# Engineering an antibody Fv against a phage tail protein

Target, phage tail protein: MAQQEWFMVKHGVTGRGLANSKTDSQLSYRFQQEGTGFVFNVTGLDDQTVEQILELRQELNVFRFVQRKDQPLVKNWYYVEGDRVEYDRERHTLSIYAKSEIRYVPEDYFAD

Starting Fv, with heavy (HC) and light (LC) chains each numbered sequentially: VH: QVQLVQSGAEVKKPGASVKVSCKASGYNITTYILNWMRQAPGQGLEWMGWILHKFSPTTYADKFQGRVTFTLDTSISTAYMELSRLRSDDTAVYYCARPMKNFVFSPFKYWGQGTLVTVSS VL: DVVMTQSPLSLPVTLGQPASISCRSSQSLLDDDGFNLLHWYLQKPGQSPQLLIYLGSKRFSGVPDRFSGSGSGTDFTLKISRVEAEDVGVYYCMQGYTRRSTFGQGTKLEIK

Predicted structure:
């Protein structure tokens, strides 16, 4: 019954990690389905990280990981269009909108 | 059994458009990314983009942005690639391909037989 | 985009002898799950490409044991321990690391 989730943003061309809610205790996010799409509302990012994500927004790889006890890790990849990555300076909230997800289990990489 | 069957060869004049079909059988076309590649005579493979039904706009390689459109007709399990404003260097064999596993980084296991498009004046 | 560079581009081989093909990427293809997102295909004369090796080193089902893949990060190698007549064709590496797949130039293997 215990479930862990975390969120990661990487630059999709270089693989450089930009944000990771599992390793950054200050980072929080809310994930919601919105119509046929999805949104991540992210807080706890410092200004430098926000600027990096906005600069690279056309080439983001965005992931949500779901780990249930005694089950394989589920990894979700989100299709993000760069014009839908927005920062609210007053609320210090980065909003990343995704149009779709591809859900998969990394352990299946070795399954034939 | 998964199978991708493409439309036949086409001869086109510069400035025209071509629409290549890729009919899928043995799986639900709406559940997997479908990739498009091309290969000019004597040249290597070139990725053109991919499409995922329902949740995602298509992704096109920068070189083809503005000239190519990928569509799906789910009622007949058929994908289409349309390339407009053809020029002689668009002469190539065009392939559709489906990944081995349903994730964005998966290799391409199933390939169509290829469709030769010849663009000549 | 990630540039994939193959060497050699033409590979004449004596039947029964080993063959080795190099593929170098302009950036690391090692993902956060520990997999190298690098794949090898063979295109036999007059045929569509077929998958040989995936994730750098995994032999696809039905591919003979004489084919092997190795390497990590930016440098990858495809080896054929003993070339047979049916191995003739063009070999391609492809990166699956980014949202925009790219292929190497191809290596044409021929029997002397």
């Amino acid at each position: 019954m215990a479930q862990q989730e975390w969120f990661m943003v990487k630059h999709g061309v270089t693989g450089r990690g930009l944000a990771n809610s599992k390793t950054d205790s200050q980072l929080s996010y809310r994930f919601q389905q919105e119509g046929t799409g999805f949104v991540f509302n992210v807080t706890g990012l410092d200004d430098q990280t926000v600027e990096q994500i906005l600069e690279l927004r056309q080439e983001l790889n965005v992931f949500r990981f779901v780990q249930r006890k005694d089950q394989p890790l589920v990894k979700n990849w989100y299709y993000v269009e760069g014009d839908r990555v927005e920062y609210d300076r007053e609320r210090h909230t980065l909003s990343i909108y995704a149009k779709s997800e591809i859900r998969y289990v990394p352990e299946d990489y070795f399954a034939d | 059994q998964v199978q991708l069957v493409q439309s036949g060869a086409e001869v086109k004049k510069p400035g025209a458009s071509v629409k290549v079909s890729c009919k899928a059988s043995g799986y639900n076309i709406t559940t997997y990314i479908l990739n498009w590649m091309r290969q000019a005579p004597g040249q290597g493979l070139e990725w053109m983009g991919w499409i995922l039904h329902k949740f995602s706009p298509t992704t096109y390689a920068d070189k083809f942005q503005g000239r190519v459109t990928f569509t799906l007709d789910t009622s007949i399990s058929t994908a289409y690639m349309e390339l407009s404003r053809l020029r002689s260097d668009d002469t190539a064999v065009y392939y559709c391909a489906r990944p081995m596993k349903n994730f964005v980084f998966s290799p391409f296991k199933y390939w169509g037989q290829g469709t030769l498009v010849t663009v000549s004046s | 985009d990630v540039v994939m560079t193959q060497s050699p581009l033409s590979l004449p081989v004596t039947l029964g002898q080993p063959a080795s093909i190099s593929c170098r990427s302009s950036q690391s293809l090692l993902d956060d799950d520990g997999f190298n997102l690098l794949h090898w295909y063979l295109q036999k004369p007059g045929q569509s490409p077929q998958l040989l090796i995936y994730l750098g080193s995994k032999r696809f089902s039905g591919v003979p044991d004489r084919f092997s893949g190795s390497g990590s990060g930016t440098d990858f190698t495809l080896k054929i321990s003993r070339v047979e007549a049916e191995d003739v064709g063009v070999y391609y590496c492809m990166q699956g690391y980014t949202r925009r797949s790219t292929f190497g130039q191809g290596t044409k293997l021929e029997i002397k």

All structures and outcomes described here are computational predictions, and none has been checked by experiment.

## Light-chain contacts with the target's loops

The first candidate, LC Y97→W, performs on a par with the starting design in silico. In CDR-L3, the tyrosine rests against target G15, and the larger indole also reaches T14. The extra surface brings no evident benefit, so the starting sequence remains the working design.

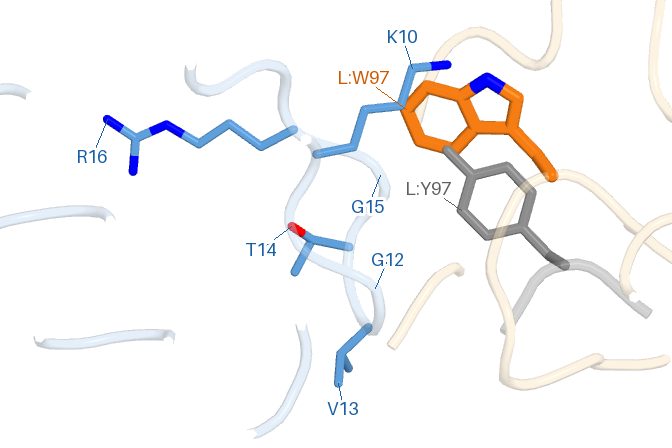
LC Y97→W beside target T14 and G15, with the old side chain in gray, the new one in orange and target residues in blue. Here and below, any dashes link polar atoms that lie close in one sampled model; some don't hold up in repeat predictions, and the text doesn't count them.

LC S61→N leaves predicted stability essentially unchanged. The CDR-L2 serine hydrogen-bonds to target D112, whereas asparagine finds no lasting partner, which suggests that this bond contributes little. Serine stays.

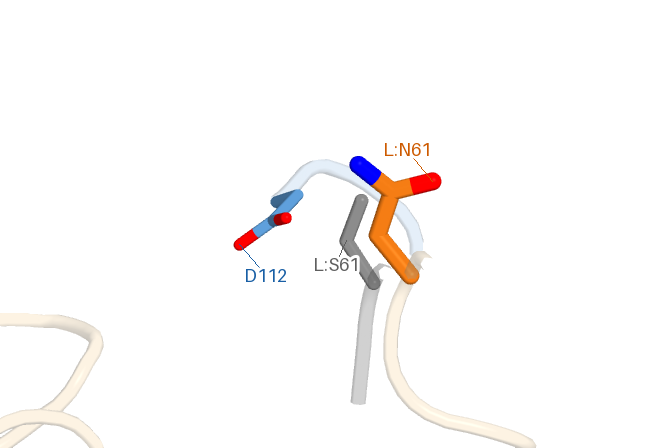
LC S61→N near target D112.

## The heavy chain around target W77

The combination HC I33→F/P57→G/V104→P is predicted to stabilize the complex and becomes the working design. In CDR-H1, isoleucine touches target I102, while phenylalanine spans both I102 and W77. Glycine in CDR-H2 gives up most of the contact with target Y79, and proline in CDR-H3 preserves valine's contact with W77. Better coverage of this hydrophobic patch is a plausible explanation, but the comparison cannot apportion credit among the three substitutions.

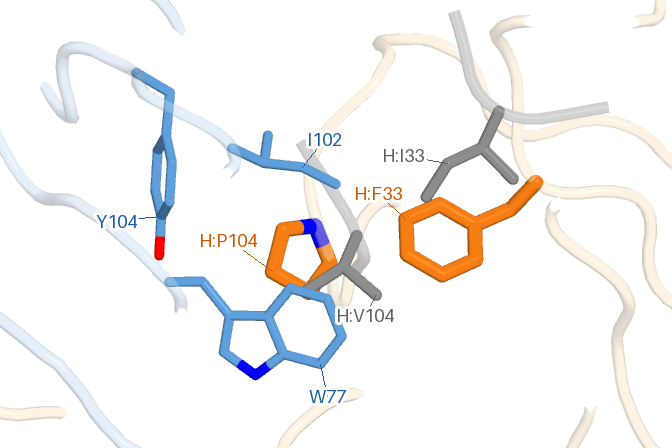
HC I33→F and V104→P with target W77, I102 and Y104.

With HC F33→V, the candidate underperforms the working design in silico. Valine maintains neither of the ring's contacts with target W77 and I102. The position appears to need enough hydrophobic bulk to reach the patch, and phenylalanine is retained.

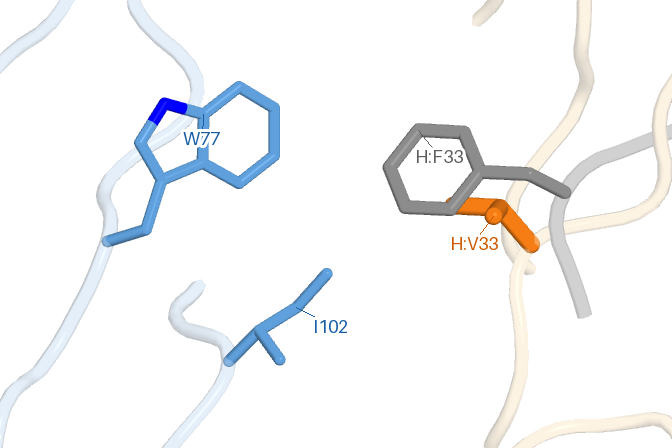
HC F33→V opposite target W77 and I102.

## Polar sites on the target's strands

LC R99→N outperforms the working design in silico and is carried forward. Both CDR-L3 residues lie against target G12 and share a backbone hydrogen bond with it. Arginine also touches target N61 and bonds to the L60 backbone, whereas asparagine hydrogen-bonds directly to N61. A compact amide, able to donate and accept hydrogen bonds, may fit this site better than a long, flexible cation.

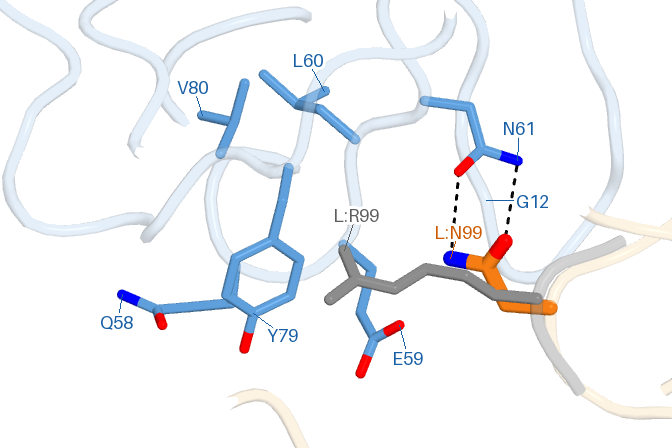
LC R99→N among target G12, E59, L60 and N61.

Next comes HC L52→W/LC D32→F/LC S61→H, which is predicted to destabilize the complex severely. The CDR-H2 tryptophan meets target W77, Y79 and I102, where leucine only grazes I102. Histidine loses serine's bond to target D112. In CDR-L1, phenylalanine contacts target M8 and N20 but forfeits aspartate's F65 contact and its salt bridges to K10 and K75. Removing a charged partner from two lysines is a likely cost, although no substitution is isolated here. All three are discarded.

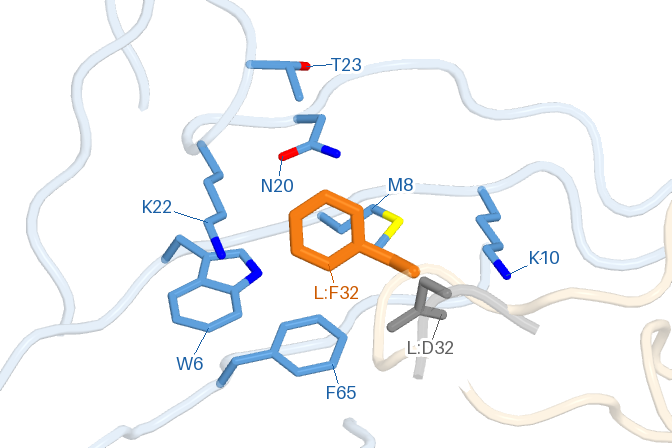
LC D32→F near target M8, K10, N20 and F65.

## The target's C-terminal loop and the N61 site

HC F103→R is predicted to stabilize the complex, and the working design takes it up. The CDR-H3 phenylalanine sits against target Y104 and Y109. Arginine keeps both contacts, adds P106, and hydrogen-bonds to the backbone of V105, P106 and D108. A loop with available carbonyl groups may prefer a hydrogen-bonding partner to a purely nonpolar ring. Neighboring HC residues also gain contacts with target Y109, so the benefit need not come from arginine's own bonds.

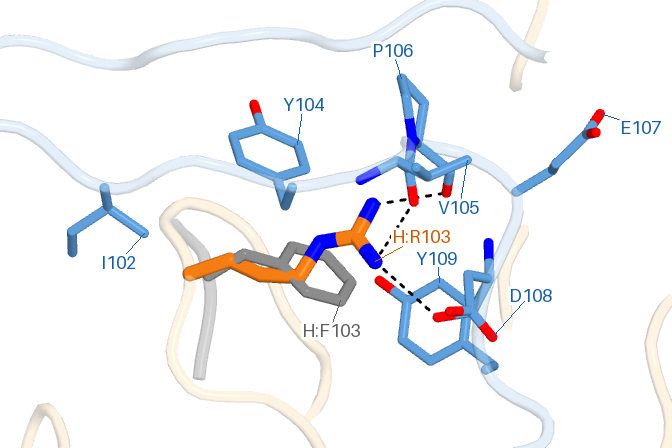
HC F103→R alongside target Y104 through Y109.

The candidate HC L52→F/HC R103→T/LC T98→V underperforms by a wide margin in silico and is set aside. Phenylalanine makes firmer contact with target I102. Threonine retains target Y104 and bonds to Y109 but lacks arginine's backbone bonds. In CDR-L3, valine touches target G12 instead of V13 and T14, and adjacent LC N99 loses its backbone bond to G12. With several sites disturbed together, the loss cannot be assigned to one.

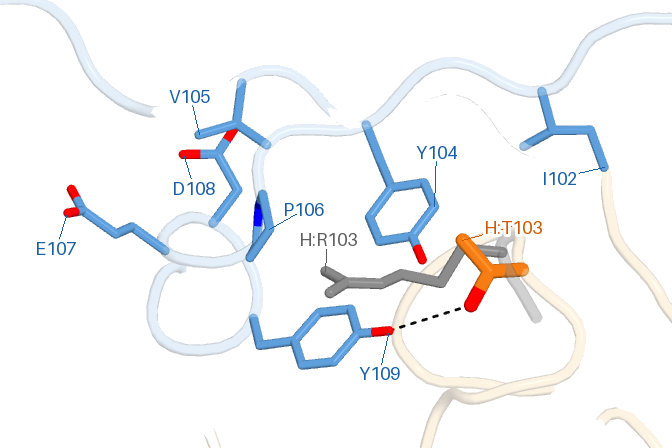
HC R103→T with target Y104, P106 and Y109.

For LC N99→Y, the prediction is a less stable complex. Tyrosine preserves the backbone bond to target G12 and lies against E59 and N61, but the hydrogen bond to N61 disappears. A well-placed polar group seems to matter more here than added surface, so asparagine remains.

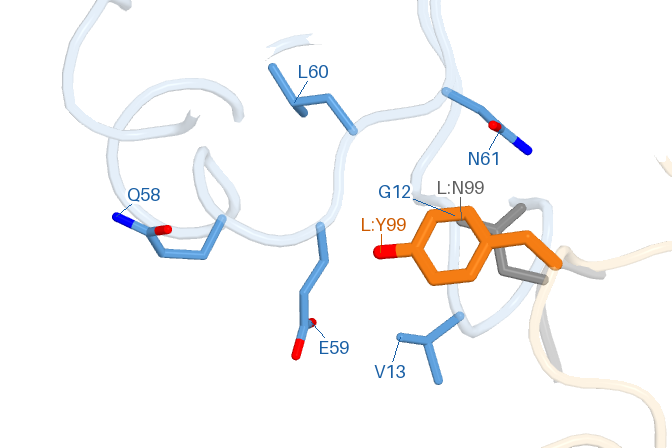
LC N99→Y beside target G12, E59 and N61.

## CDR-L1, the target's lysines and P106

Together, HC R103→F/LC D32→E/LC F35→Y roughly match the working design in silico and are not adopted. Restoring phenylalanine removes arginine's bonds to the target backbone. Glutamate preserves the salt bridges to target K10 and K75, while tyrosine in CDR-L1 trades contact with E107 for a bond to the P106 backbone. A neutral total could conceal opposing effects.

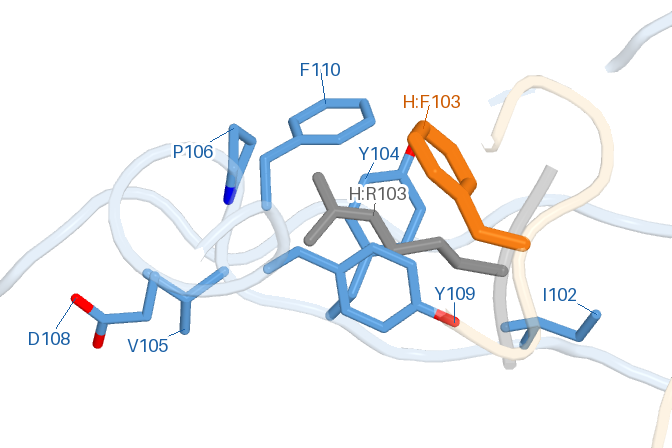
HC R103→F facing target Y104, P106 and Y109.

On its own, LC D32→E is predicted to stabilize the complex and joins the working design. Like aspartate, glutamate touches target M8 and F65 and pairs with K10 and K75, but it also nestles against K75. Its extra methylene may let the carboxylate reach the lysines more comfortably. The result suggests that the other substitutions in the preceding candidate jointly offset this benefit.

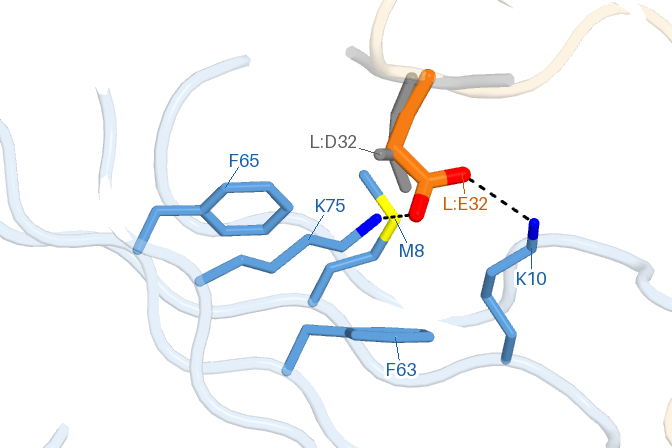
LC D32→E among target M8, K10, F65 and K75.

LC F35→I makes no appreciable difference to predicted stability. Either side chain rests on target P106 and E107, so aromaticity appears unnecessary for this contact. The working design keeps phenylalanine.

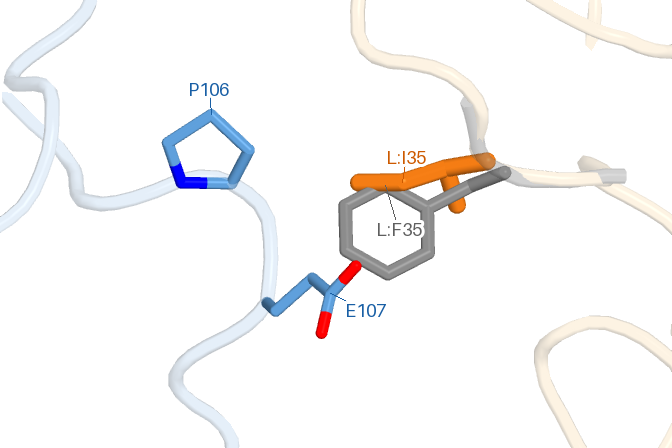
LC F35→I next to target P106 and E107.

## The heavy-chain loops and CDR-L3

In silico, HC F33→R/S56→T/T58→D underperforms the working design and is dropped. Arginine only brushes target W77, on which phenylalanine rests. In CDR-H2, position 56 remains at the fringe of target K99, and aspartate loses threonine's marginal contacts with Y79 and E81. Poorer packing at HC 33 would agree with the valine result, though the other substitutions may contribute.

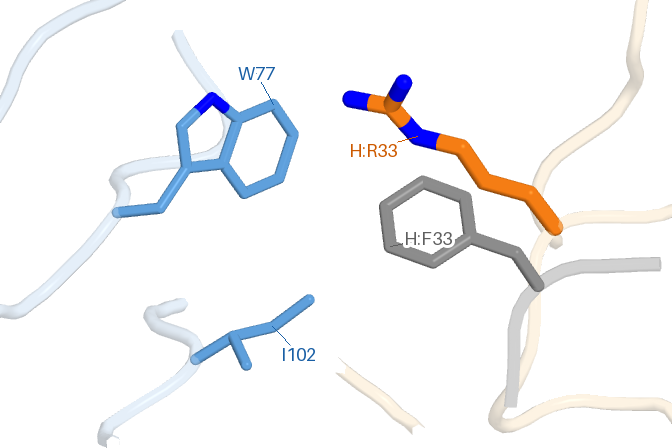
HC F33→R with target W77 and I102.

HC K54→R/LC Y97→W/LC N99→G is predicted to destabilize the complex greatly, so none of the three is kept. In CDR-H2, arginine loses lysine's contact with target S100 and its bond to the E101 backbone. Tryptophan reaches target T14 but lacks the bond that tyrosine now makes to the G15 backbone. Glycine surrenders asparagine's bonds to target G12, E59 and N61. Because tryptophan alone is neutral in the starting design, suspicion falls mainly on the other two.

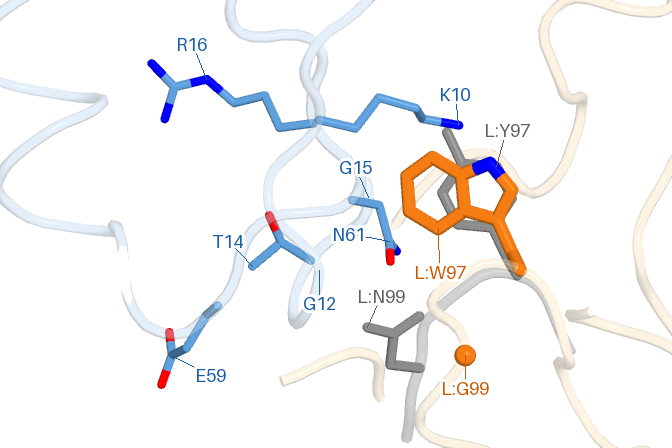
LC Y97→W and N99→G with target G12, T14, G15, E59 and N61.

With HC R103→G, predicted stability is about the same. Arginine's packing and its bonds to target V105 and P106 give way to a hydrogen bond from the glycine backbone to Y109. New contacts elsewhere, including a bond from HC K101 to the target A111 backbone, may compensate. Arginine stays, but its many contacts evidently do not make it indispensable.

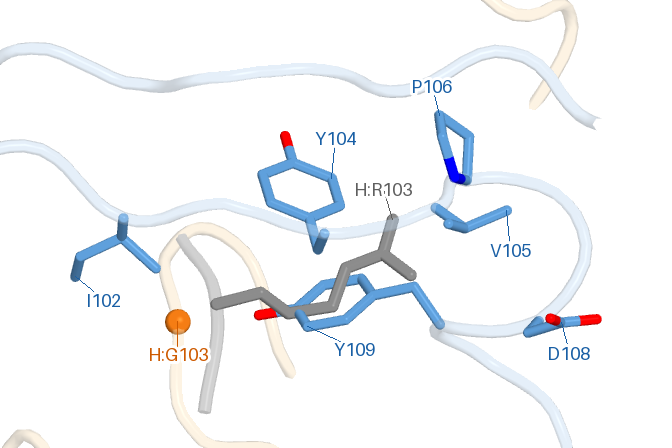
HC R103→G near target Y104, V105, P106 and Y109.

## The whole interface

The best design carries HC I33→F/P57→G/F103→R/V104→P and LC D32→E/R99→N, and it far outperforms the starting design in silico.

Its sequence is: VH: QVQLVQSGAEVKKPGASVKVSCKASGYNITTYFLNWMRQAPGQGLEWMGWILHKFSGTTYADKFQGRVTFTLDTSISTAYMELSRLRSDDTAVYYCARPMKNRPFSPFKYWGQGTLVTVSS VL: DVVMTQSPLSLPVTLGQPASISCRSSQSLLDEDGFNLLHWYLQKPGQSPQLLIYLGSKRFSGVPDRFSGSGSGTDFTLKISRVEAEDVGVYYCMQGYTNRSTFGQGTKLEIK

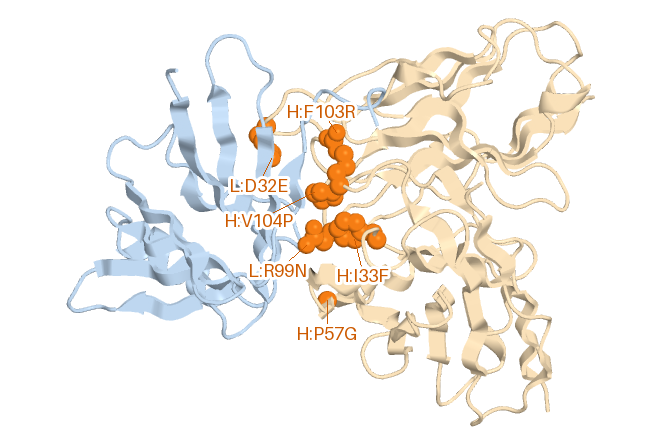
The final complex, with the target in pale blue, the binder in pale orange and side chains that differ from the start as orange spheres.

The predictions favor a binder that combines hydrophobic cover around target W77 with well-placed polar groups. At HC 33 they prefer phenylalanine, flanked on this surface by HC F55 and P104. At LC 32 they favor an acid that reaches target K10 and K75, with glutamate ahead of aspartate. At LC 99 they favor a compact amide that bonds to target N61 while its backbone pairs with G12.

The target's C-terminal loop appears more permissive. Arginine outperforms phenylalanine at HC 103, yet glycine does about as well as arginine, and LC 35 accepts an aliphatic side chain. Elsewhere, a larger ring at LC 97 offers no predicted gain.

The predictions argue most directly against shrinking HC 33 to valine or placing a bulky residue at LC 99. With less certainty, because the evidence comes from combined substitutions, they also discourage a charge at HC 33, a nonpolar ring at LC 32 and glycine at LC 99.